The target is a pentapeptide repeat-containing protein from Micrococcales.

Target sequence: MTSAYNGATLRRVDFSRAALASVAGPRLLRLDRCTFAGADLRHATLDGWRFKLCDLTGANLRGASLRGASFAGCDLTGADLRDTDLTDVWFGSVGVRRGATATRLDGVLCDAGVSLELS

Starting binder sequence: MSKLSEEDKKELEEIAKEYGIEAVISLDGKESEEEQIKIVKDFLKENKNKKGVSVDAIKVSPKVGAAVLKLVLAWLYGNEDIEIFQN

A model of the two together, with the target as the first chain:
């Protein structure tokens, strides 16, 4: 039925305000310098996805699964992470040559008692 | 079809090495939206047995971007798992 193992990278793709609710994929997708600004990702399954230098400002991730996903050097300012599964999610930085670019979490909406840690 | 600067080629080679990517394609927005989608479909079909692919789609509309994402997700599931787009 399914392929045992494939990997994919999307680079510099514009998903701003895209209707991607309930989009789902396996853990082998990498997104590099993509924008999801204002995108609708409600109830998406993004487990193990790797976001690098992506713009997710104002993205609606309510109800999404992000188990083991990583965000390196991403901007999540104002993103909605309520009702998400954040198990093993990683928020960190990219780069040493140009100075580190840290993931921004300003104004993120999340559930009570949830703590988002930068690495 | 894809035309890459020397810097872009070097970056894609580094990404391919790091991620195990065996085939790459770039879209630069010069074709119609329908043709852009067909180019990606044909690329993915041609490379269905590869361990990894990369799509660089600068200057395409978000509508095409969403379509490209869905095609790549279908490719990741081996083109036989369509539930990822319906439910």
């Amino acid at each position: 039925m399914t392929s045992a193992y494939n990997g994919a990278t999307l680079r510099r793709v514009d998903f701003s305000r895209a209707a991607l609710a309930s989009v789902a994929g396996p853990r082998l997708l990498r997104l590099d310098r993509c924008t999801f600004a204002g995108a609708d990702l409600r109830h998406a399954t993004l487990d193990g996805w790797r976001f690098k230098l992506c713009d997710l400002t104002g993205a609606n991730l309510r109800g999404a699964s992000l188990r083991g996903a990583s965000f390196a050097g991403c901007d999540l300012t104002g993103a909605d992470l309520r009702d998400t599964d954040l198990t093993d999610v990683w928020f960190g930085s990219v780069g040493v040559r140009r100075g580190a670019t840290a993931t921004r979490l300003d104004g993120v909406l999340c559930d009570a008692g949830v703590s988002l840690e930068l690495s | 079809m894809s035309k890459l600067s020397e810097e872009d080629k070097k970056e894609l080679e580094e990404i391919a090495k790091e991620y195990g990517i065996e085939a790459v394609i770039s879209l630069d927005g010069k074709e119609s939206e329908e043709e852009q989608i067909k180019i990606v479909k044909d690329f993915l079909k041609e490379n269905k047995n590869k361990k990894g692919v990369s799509v660089d789609a600068i200057k395409v509309s978000p509508k095409v971007g969403a379509a490209v994402l869905k095609l790549v997700l279908a490719w990741l599931y081996g083109n036989e798992d369509i539930e990822i787009f319906q439910n």

All structures and binding effects described here are computed predictions, and none has been measured.

Problem: What happens when the binder's Val53 changes to Ser in strand 2, and Glu80 to Tyr in a loop?

Solution: Predicted binding is much weaker. Ser53 keeps the backbone hydrogen bonds to target Gly7 and Thr9 but loses valine's contact with Ala8. Position 80 has no steady target contact either way. Losing a nonpolar, strand-favoring side chain is the likelier cause, though it is not tested alone.

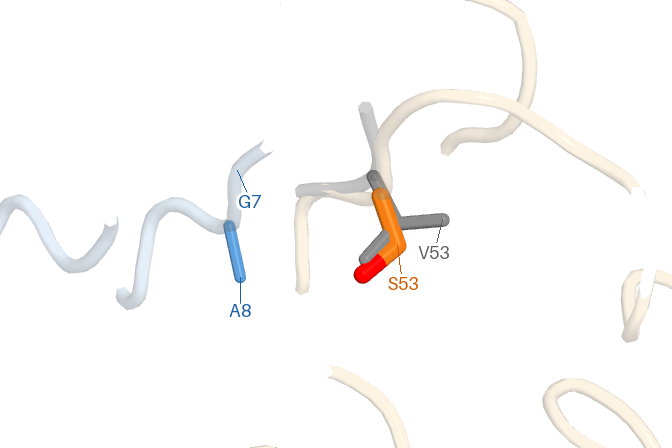
Val53 to Ser near target Gly7 and Ala8, with the old side chain gray, the new one orange and target residues blue. Here and below, any dashes link polar atoms that lie close in one sampled model; the description keeps to bonds found in a majority of the models.

Problem: How does the binder fare with Leu69 to Ile and Leu73 to Phe, both in helix 3?

Solution: This design ranks far lower. Ile69 keeps target Leu10 and Phe15 but trades Leu20 for Leu29 and Trp49. Phe73 extends from Trp49 to Val23, Gly25, Pro26 and Leu29, while binder Leu76 loses Leu29. Shape may matter more here than added nonpolar contact.

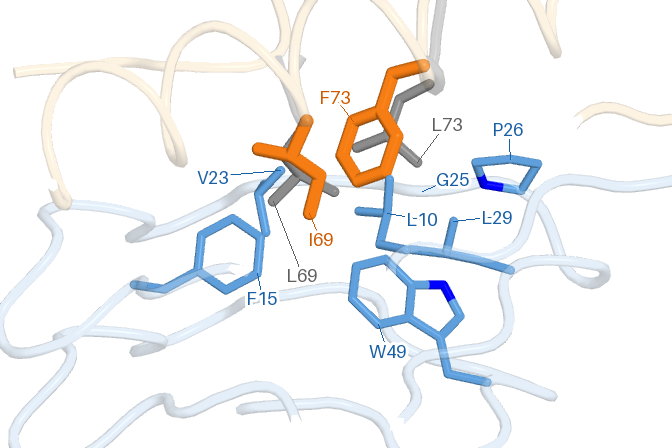
Leu69 to Ile and Leu73 to Phe among target Leu10, Phe15, Pro26, Leu29 and Trp49.

Problem: What follows from Lys50 to Tyr in a binder loop and Tyr77 to Leu in helix 3?

Solution: Predicted binding is about the same. Position 50 stays peripheral, and Leu77 keeps target Pro26 but loses Gly25. Elsewhere, new hydrogen bonds to target Asn6 and Arg11 may offset the loss of binder Glu11's salt bridges. The starting design remains the current lead.

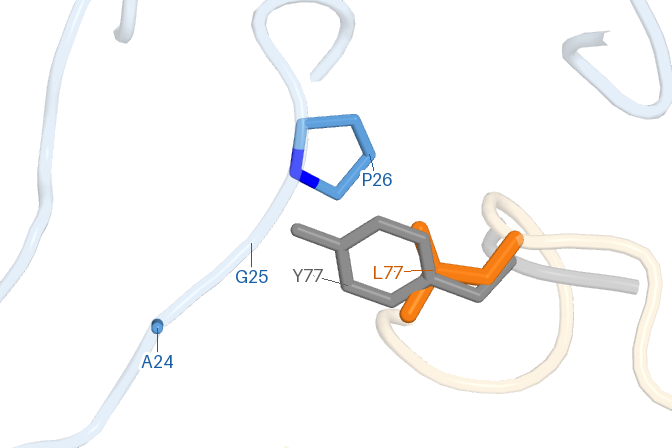
Tyr77 to Leu beside target Ala24, Gly25 and Pro26.

Problem: What is the effect of Val60 to Phe in a binder loop, with Lys70 to Leu in helix 3?

Solution: The result is a predicted loss. Position 60 only grazes target Asp14 before and after, and position 70 shifts a faint contact from Leu20 to Val23. These contacts do not explain the drop.

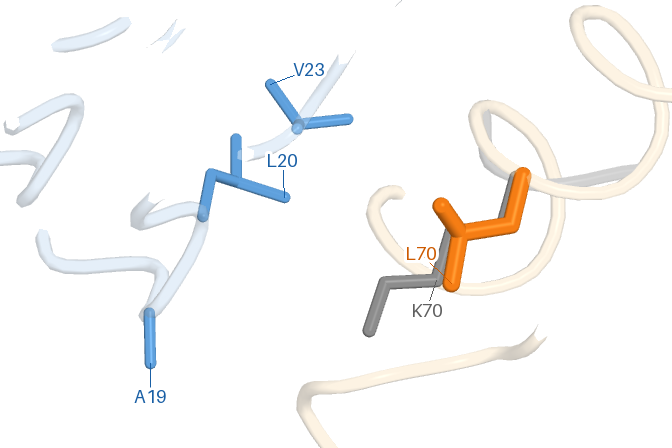
Lys70 to Leu near target Ala19, Leu20 and Val23.

Problem: How does a design with Ala57 to Val in strand 2 and Trp75 to Phe in helix 3 compare?

Solution: It is a much poorer predicted binder. Val57 keeps the backbone hydrogen bond to target Arg11 and adds contact with Val13. Phe75, like tryptophan, only brushes Gly7. Nothing lost at the interface accounts for the result, so the cost may lie within the binder's fold.

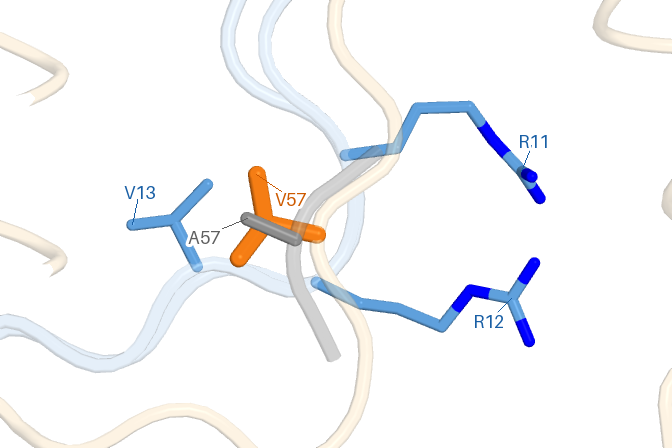
Ala57 to Val beside target Arg11, Arg12 and Val13.

Problem: What do the binder edits Asp8 to Glu in helix 1 and Gly52 to Val in strand 2 do?

Solution: The pair is predicted to diminish binding. Glu8 loses a faint contact with target Arg12, while Val52 stays near Gly7 and also skims Ser3. A branched side chain might strain the backbone where glycine sat, but the contacts give no clear explanation.

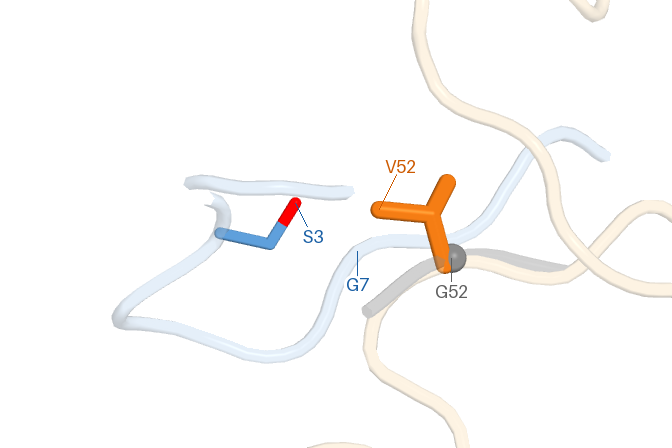
Gly52 to Val near target Ser3 and Gly7.

Problem: What comes of Gly52 to Ser in the binder's strand 2, with Ile58 to Lys in the loop beyond?

Solution: Predicted binding is stronger, and this design becomes the current lead. Ser52 stays marginal at target Gly7. Lys58 lies against Arg12 as isoleucine did, although it brings like charges together. Binder Leu76 gains target Leu28, while binder Glu11 loses its salt bridges. The contacts leave the gain unexplained, and neither edit can be credited alone.

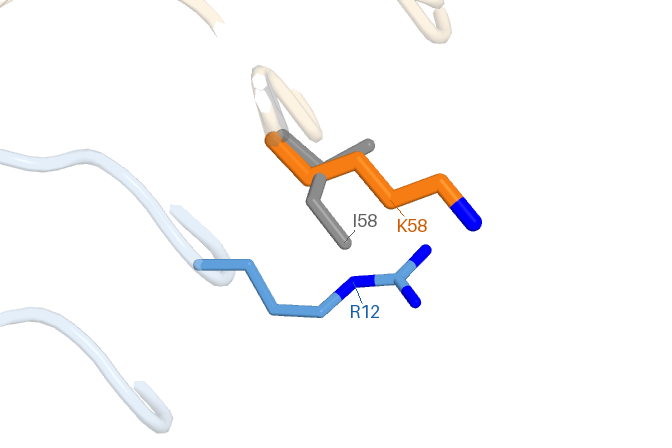
Ile58 to Lys beside target Arg12.

Problem: How do Val60 to Ser and Glu83 to Asp, both in binder loops, affect the current lead?

Solution: The ranking is essentially unchanged, and neither edit is kept. Position 60 still only grazes target Asp14, and position 83 makes no steady contact. Binder Ala57 gains target Val13, to no evident benefit.

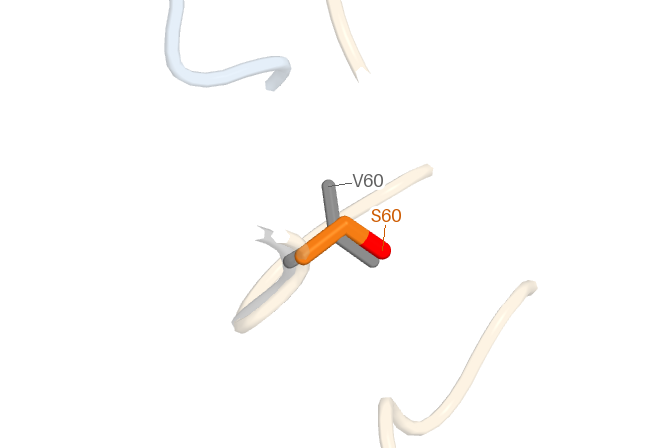
Val60 to Ser, with no target residue close enough to be drawn.

Problem: What happens with Asp8 to Glu in the binder's helix 1 and Val72 to Thr in helix 3?

Solution: Predicted binding holds level, so the current lead stays. Position 8 has no steady contact before or after. Threonine resembles valine in shape, which probably lets it keep the contact with target Leu10. Binder Tyr19 and Ser52 also gain hydrogen bonds to the backbone of target Tyr5.

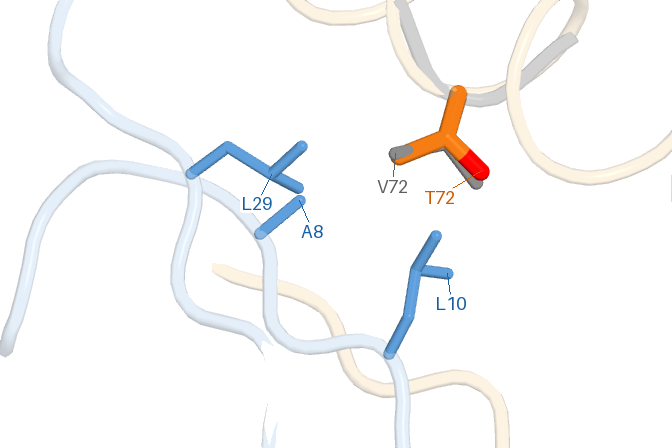
Val72 to Thr near target Ala8, Leu10 and Leu29.

Problem: How does the binder respond to Ser61 to Ala in a loop and Leu76 to Asp in helix 3?

Solution: There is a large predicted loss. Leu76 touches target Gly7, Ala8, Pro26, Leu28 and Leu29, whereas Asp76 retains only Pro26. Position 61 remains marginal at Asp14. A short, charged side chain in this nonpolar patch is the likely cause.

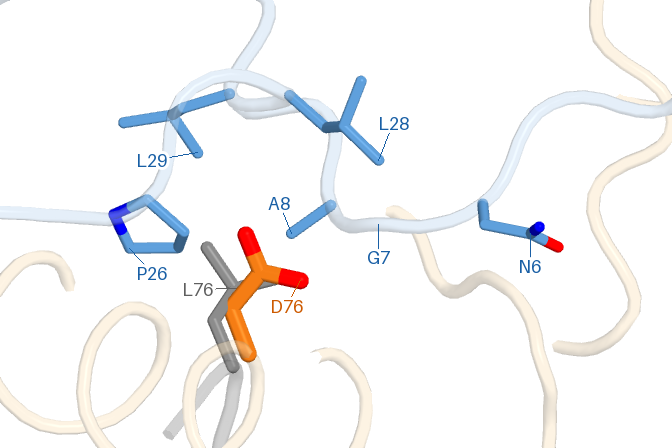
Leu76 to Asp among target Gly7, Ala8, Pro26, Leu28 and Leu29.

Problem: What results from Ser54 to Ala in the binder's strand 2, together with Glu83 to Asp in a loop?

Solution: This design ranks about level with the current lead and is not kept. Position 54 exchanges a hydrogen bond to target Arg11 for contact with Thr9, and position 83 still has no steady contact. Binder Asp8 and Glu11 gain salt bridges to target Arg12 and Arg11, respectively, perhaps compensating.

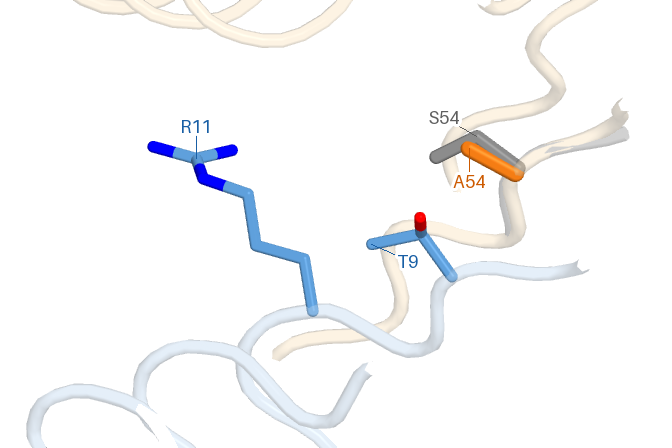
Ser54 to Ala beside target Thr9 and Arg11.

Problem: What if Ser54 to Ala comes with Asp8 to Glu in the binder's helix 1?

Solution: Predicted binding shows no real change, and the current lead stands. Ala54 again trades target Arg11 for Thr9. Glu8 forms a salt bridge with Arg12 and binder Glu11 with Arg11, while binder Val53 loses target Ala8. The serine's hydrogen bond appears dispensable.

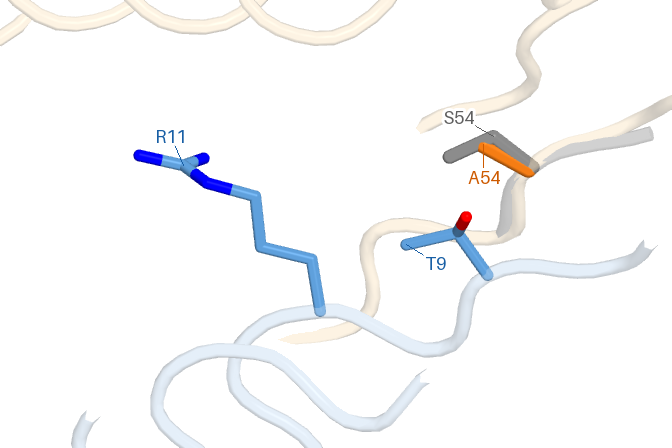
Ser54 to Ala near target Thr9 and Arg11.

Problem: How do Val72 to Leu and Tyr77 to Leu, both in the binder's helix 3, compare with the current lead?

Solution: Together they are predicted to diminish binding sharply. Leu72 reaches target Ala8 as well as Leu10, Leu77 loses Gly25, and binder Leu76 loses target Leu28. Since Tyr77 to Leu was tolerated in an earlier pairing, crowding at position 72 is the likelier cause.

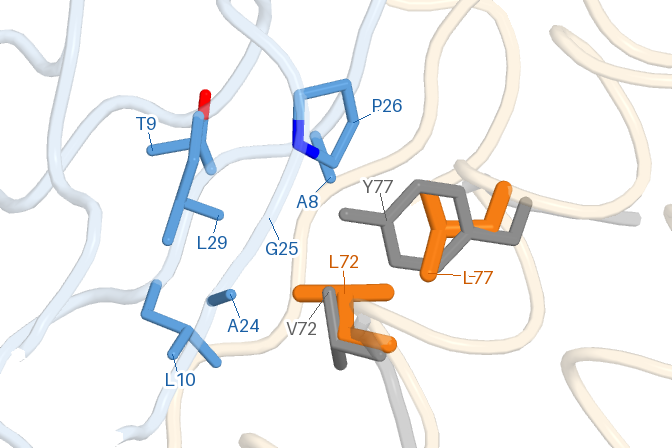
Val72 to Leu and Tyr77 to Leu near target Ala8, Leu10, Gly25 and Pro26.

Problem: What is the effect of Pro62 to Ala and Ala66 to Glu in the binder's helix 3?

Solution: The design ranks lower. Proline rests against target Asp14 and Phe15, whereas alanine only skims Asp14 and Ser16. Glu66 presses against nonpolar Leu20, which Ala66 merely brushed. Either the missing ring or the added charge could be responsible.

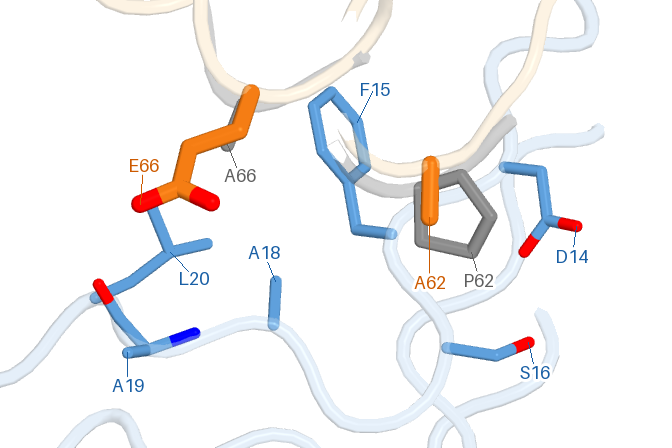
Pro62 to Ala and Ala66 to Glu near target Asp14, Phe15, Ser16 and Leu20.

Problem: What follows from Ala16 to Ile in the binder's helix 1, with Ser54 to Ala in strand 2?

Solution: This is a better predicted binder, and it becomes the current lead. Ala54 again swaps the bond to target Arg11 for contact with Thr9. Binder Asp8 gains a salt bridge to target Arg12, and binder Glu11 to Arg11 and Arg33. Position 16 has no steady target contact, yet Ser54 to Ala gave no gain with other partners. Ile16 may therefore help indirectly, perhaps by settling helix 1, although it is never tested alone.

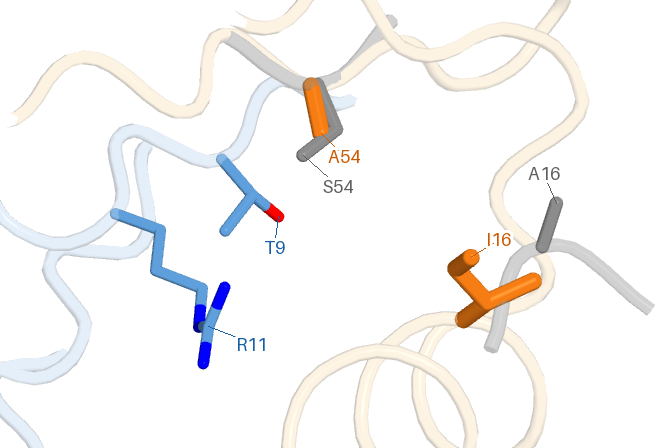
Ser54 to Ala and Ala16 to Ile, with target Thr9 and Arg11.

Problem: How does the binder fare with Ala54 to Tyr in strand 2 and Ala66 to Ile in helix 3?

Solution: Predicted binding is far weaker. Tyr54 extends from target Thr9 to Arg11, and Ile66 moves from faint contacts to rest against Ala18 and Leu20. In helix 1, binder Leu12, Glu18 and Tyr19 lose target Arg11, Lys52 and Thr9, respectively. The added bulk may displace that helix.

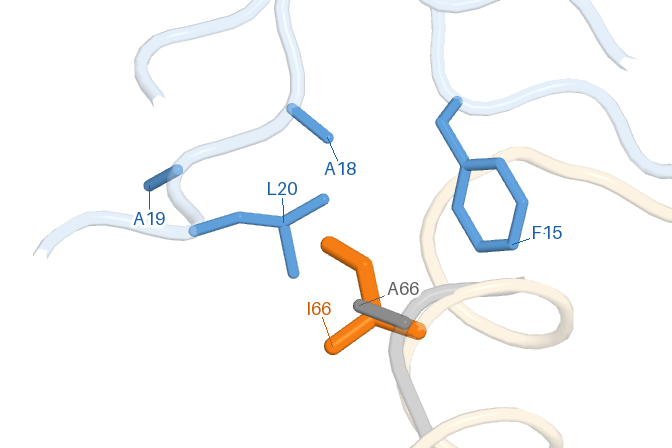
Ala66 to Ile near target Phe15, Ala18 and Leu20.

Problem: What comes of Val60 to Glu in a binder loop and Leu69 to Phe in helix 3?

Solution: The predicted loss is large. Phe69 keeps target Leu10, Phe15, Leu20 and Trp49 and adds Val23, but binder Pro62 loses target Phe15 and binder Leu76 loses Leu29. The ring may unseat helix 3. Glu60 still only grazes Asp14, though repulsion between the acids could contribute.

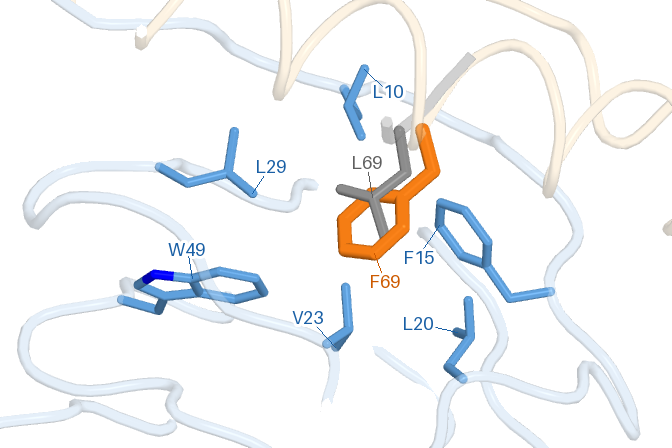
Leu69 to Phe among target Leu10, Phe15, Leu20, Val23 and Trp49.

The best design overall carries Ala16 to Ile, Gly52 to Ser, Ser54 to Ala and Ile58 to Lys. It ranks higher than the start, and its interface is predicted with confidence.

Final binder sequence: MSKLSEEDKKELEEIIKEYGIEAVISLDGKESEEEQIKIVKDFLKENKNKKSVAVDAKKVSPKVGAAVLKLVLAWLYGNEDIEIFQN

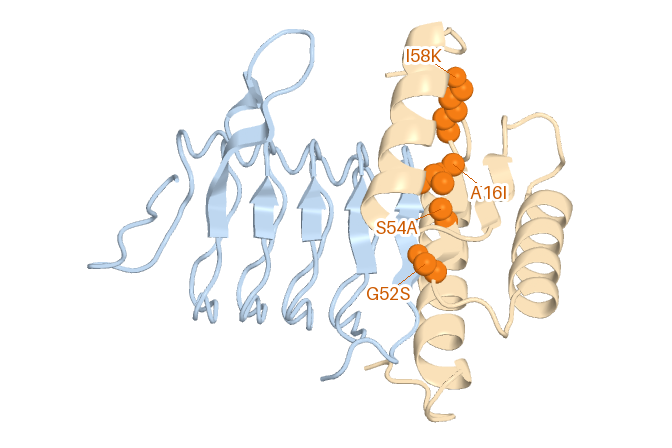
The whole final complex, with the target pale blue, the binder pale orange and side chains that differ from the start as orange spheres.

Against this target, the predictions favor a binder strand whose Val53, Val55 and Ala57 pair through their backbones with target Gly7, Thr9 and Arg11, with a small side chain at binder position 54. Acidic binder residues Asp8, Glu11 and Asp56 complement the target's Arg11, Arg12 and Arg33, and binder Glu18 meets target Lys52.

They also favor a closely fitted helix 3, with Pro62, a small residue at 66, leucines at 69, 73 and 76, and a valine-sized residue at 72. These cover the target's nonpolar surface around Leu10, Phe15, Leu20, Pro26, Leu29 and Trp49. Because edits came in pairs, individual preferences remain inferences, but the predictions argue against charge at binder position 76, serine at 53, and extra bulk at 54, 57, 66, 69, 72 or 73, even when it adds contacts.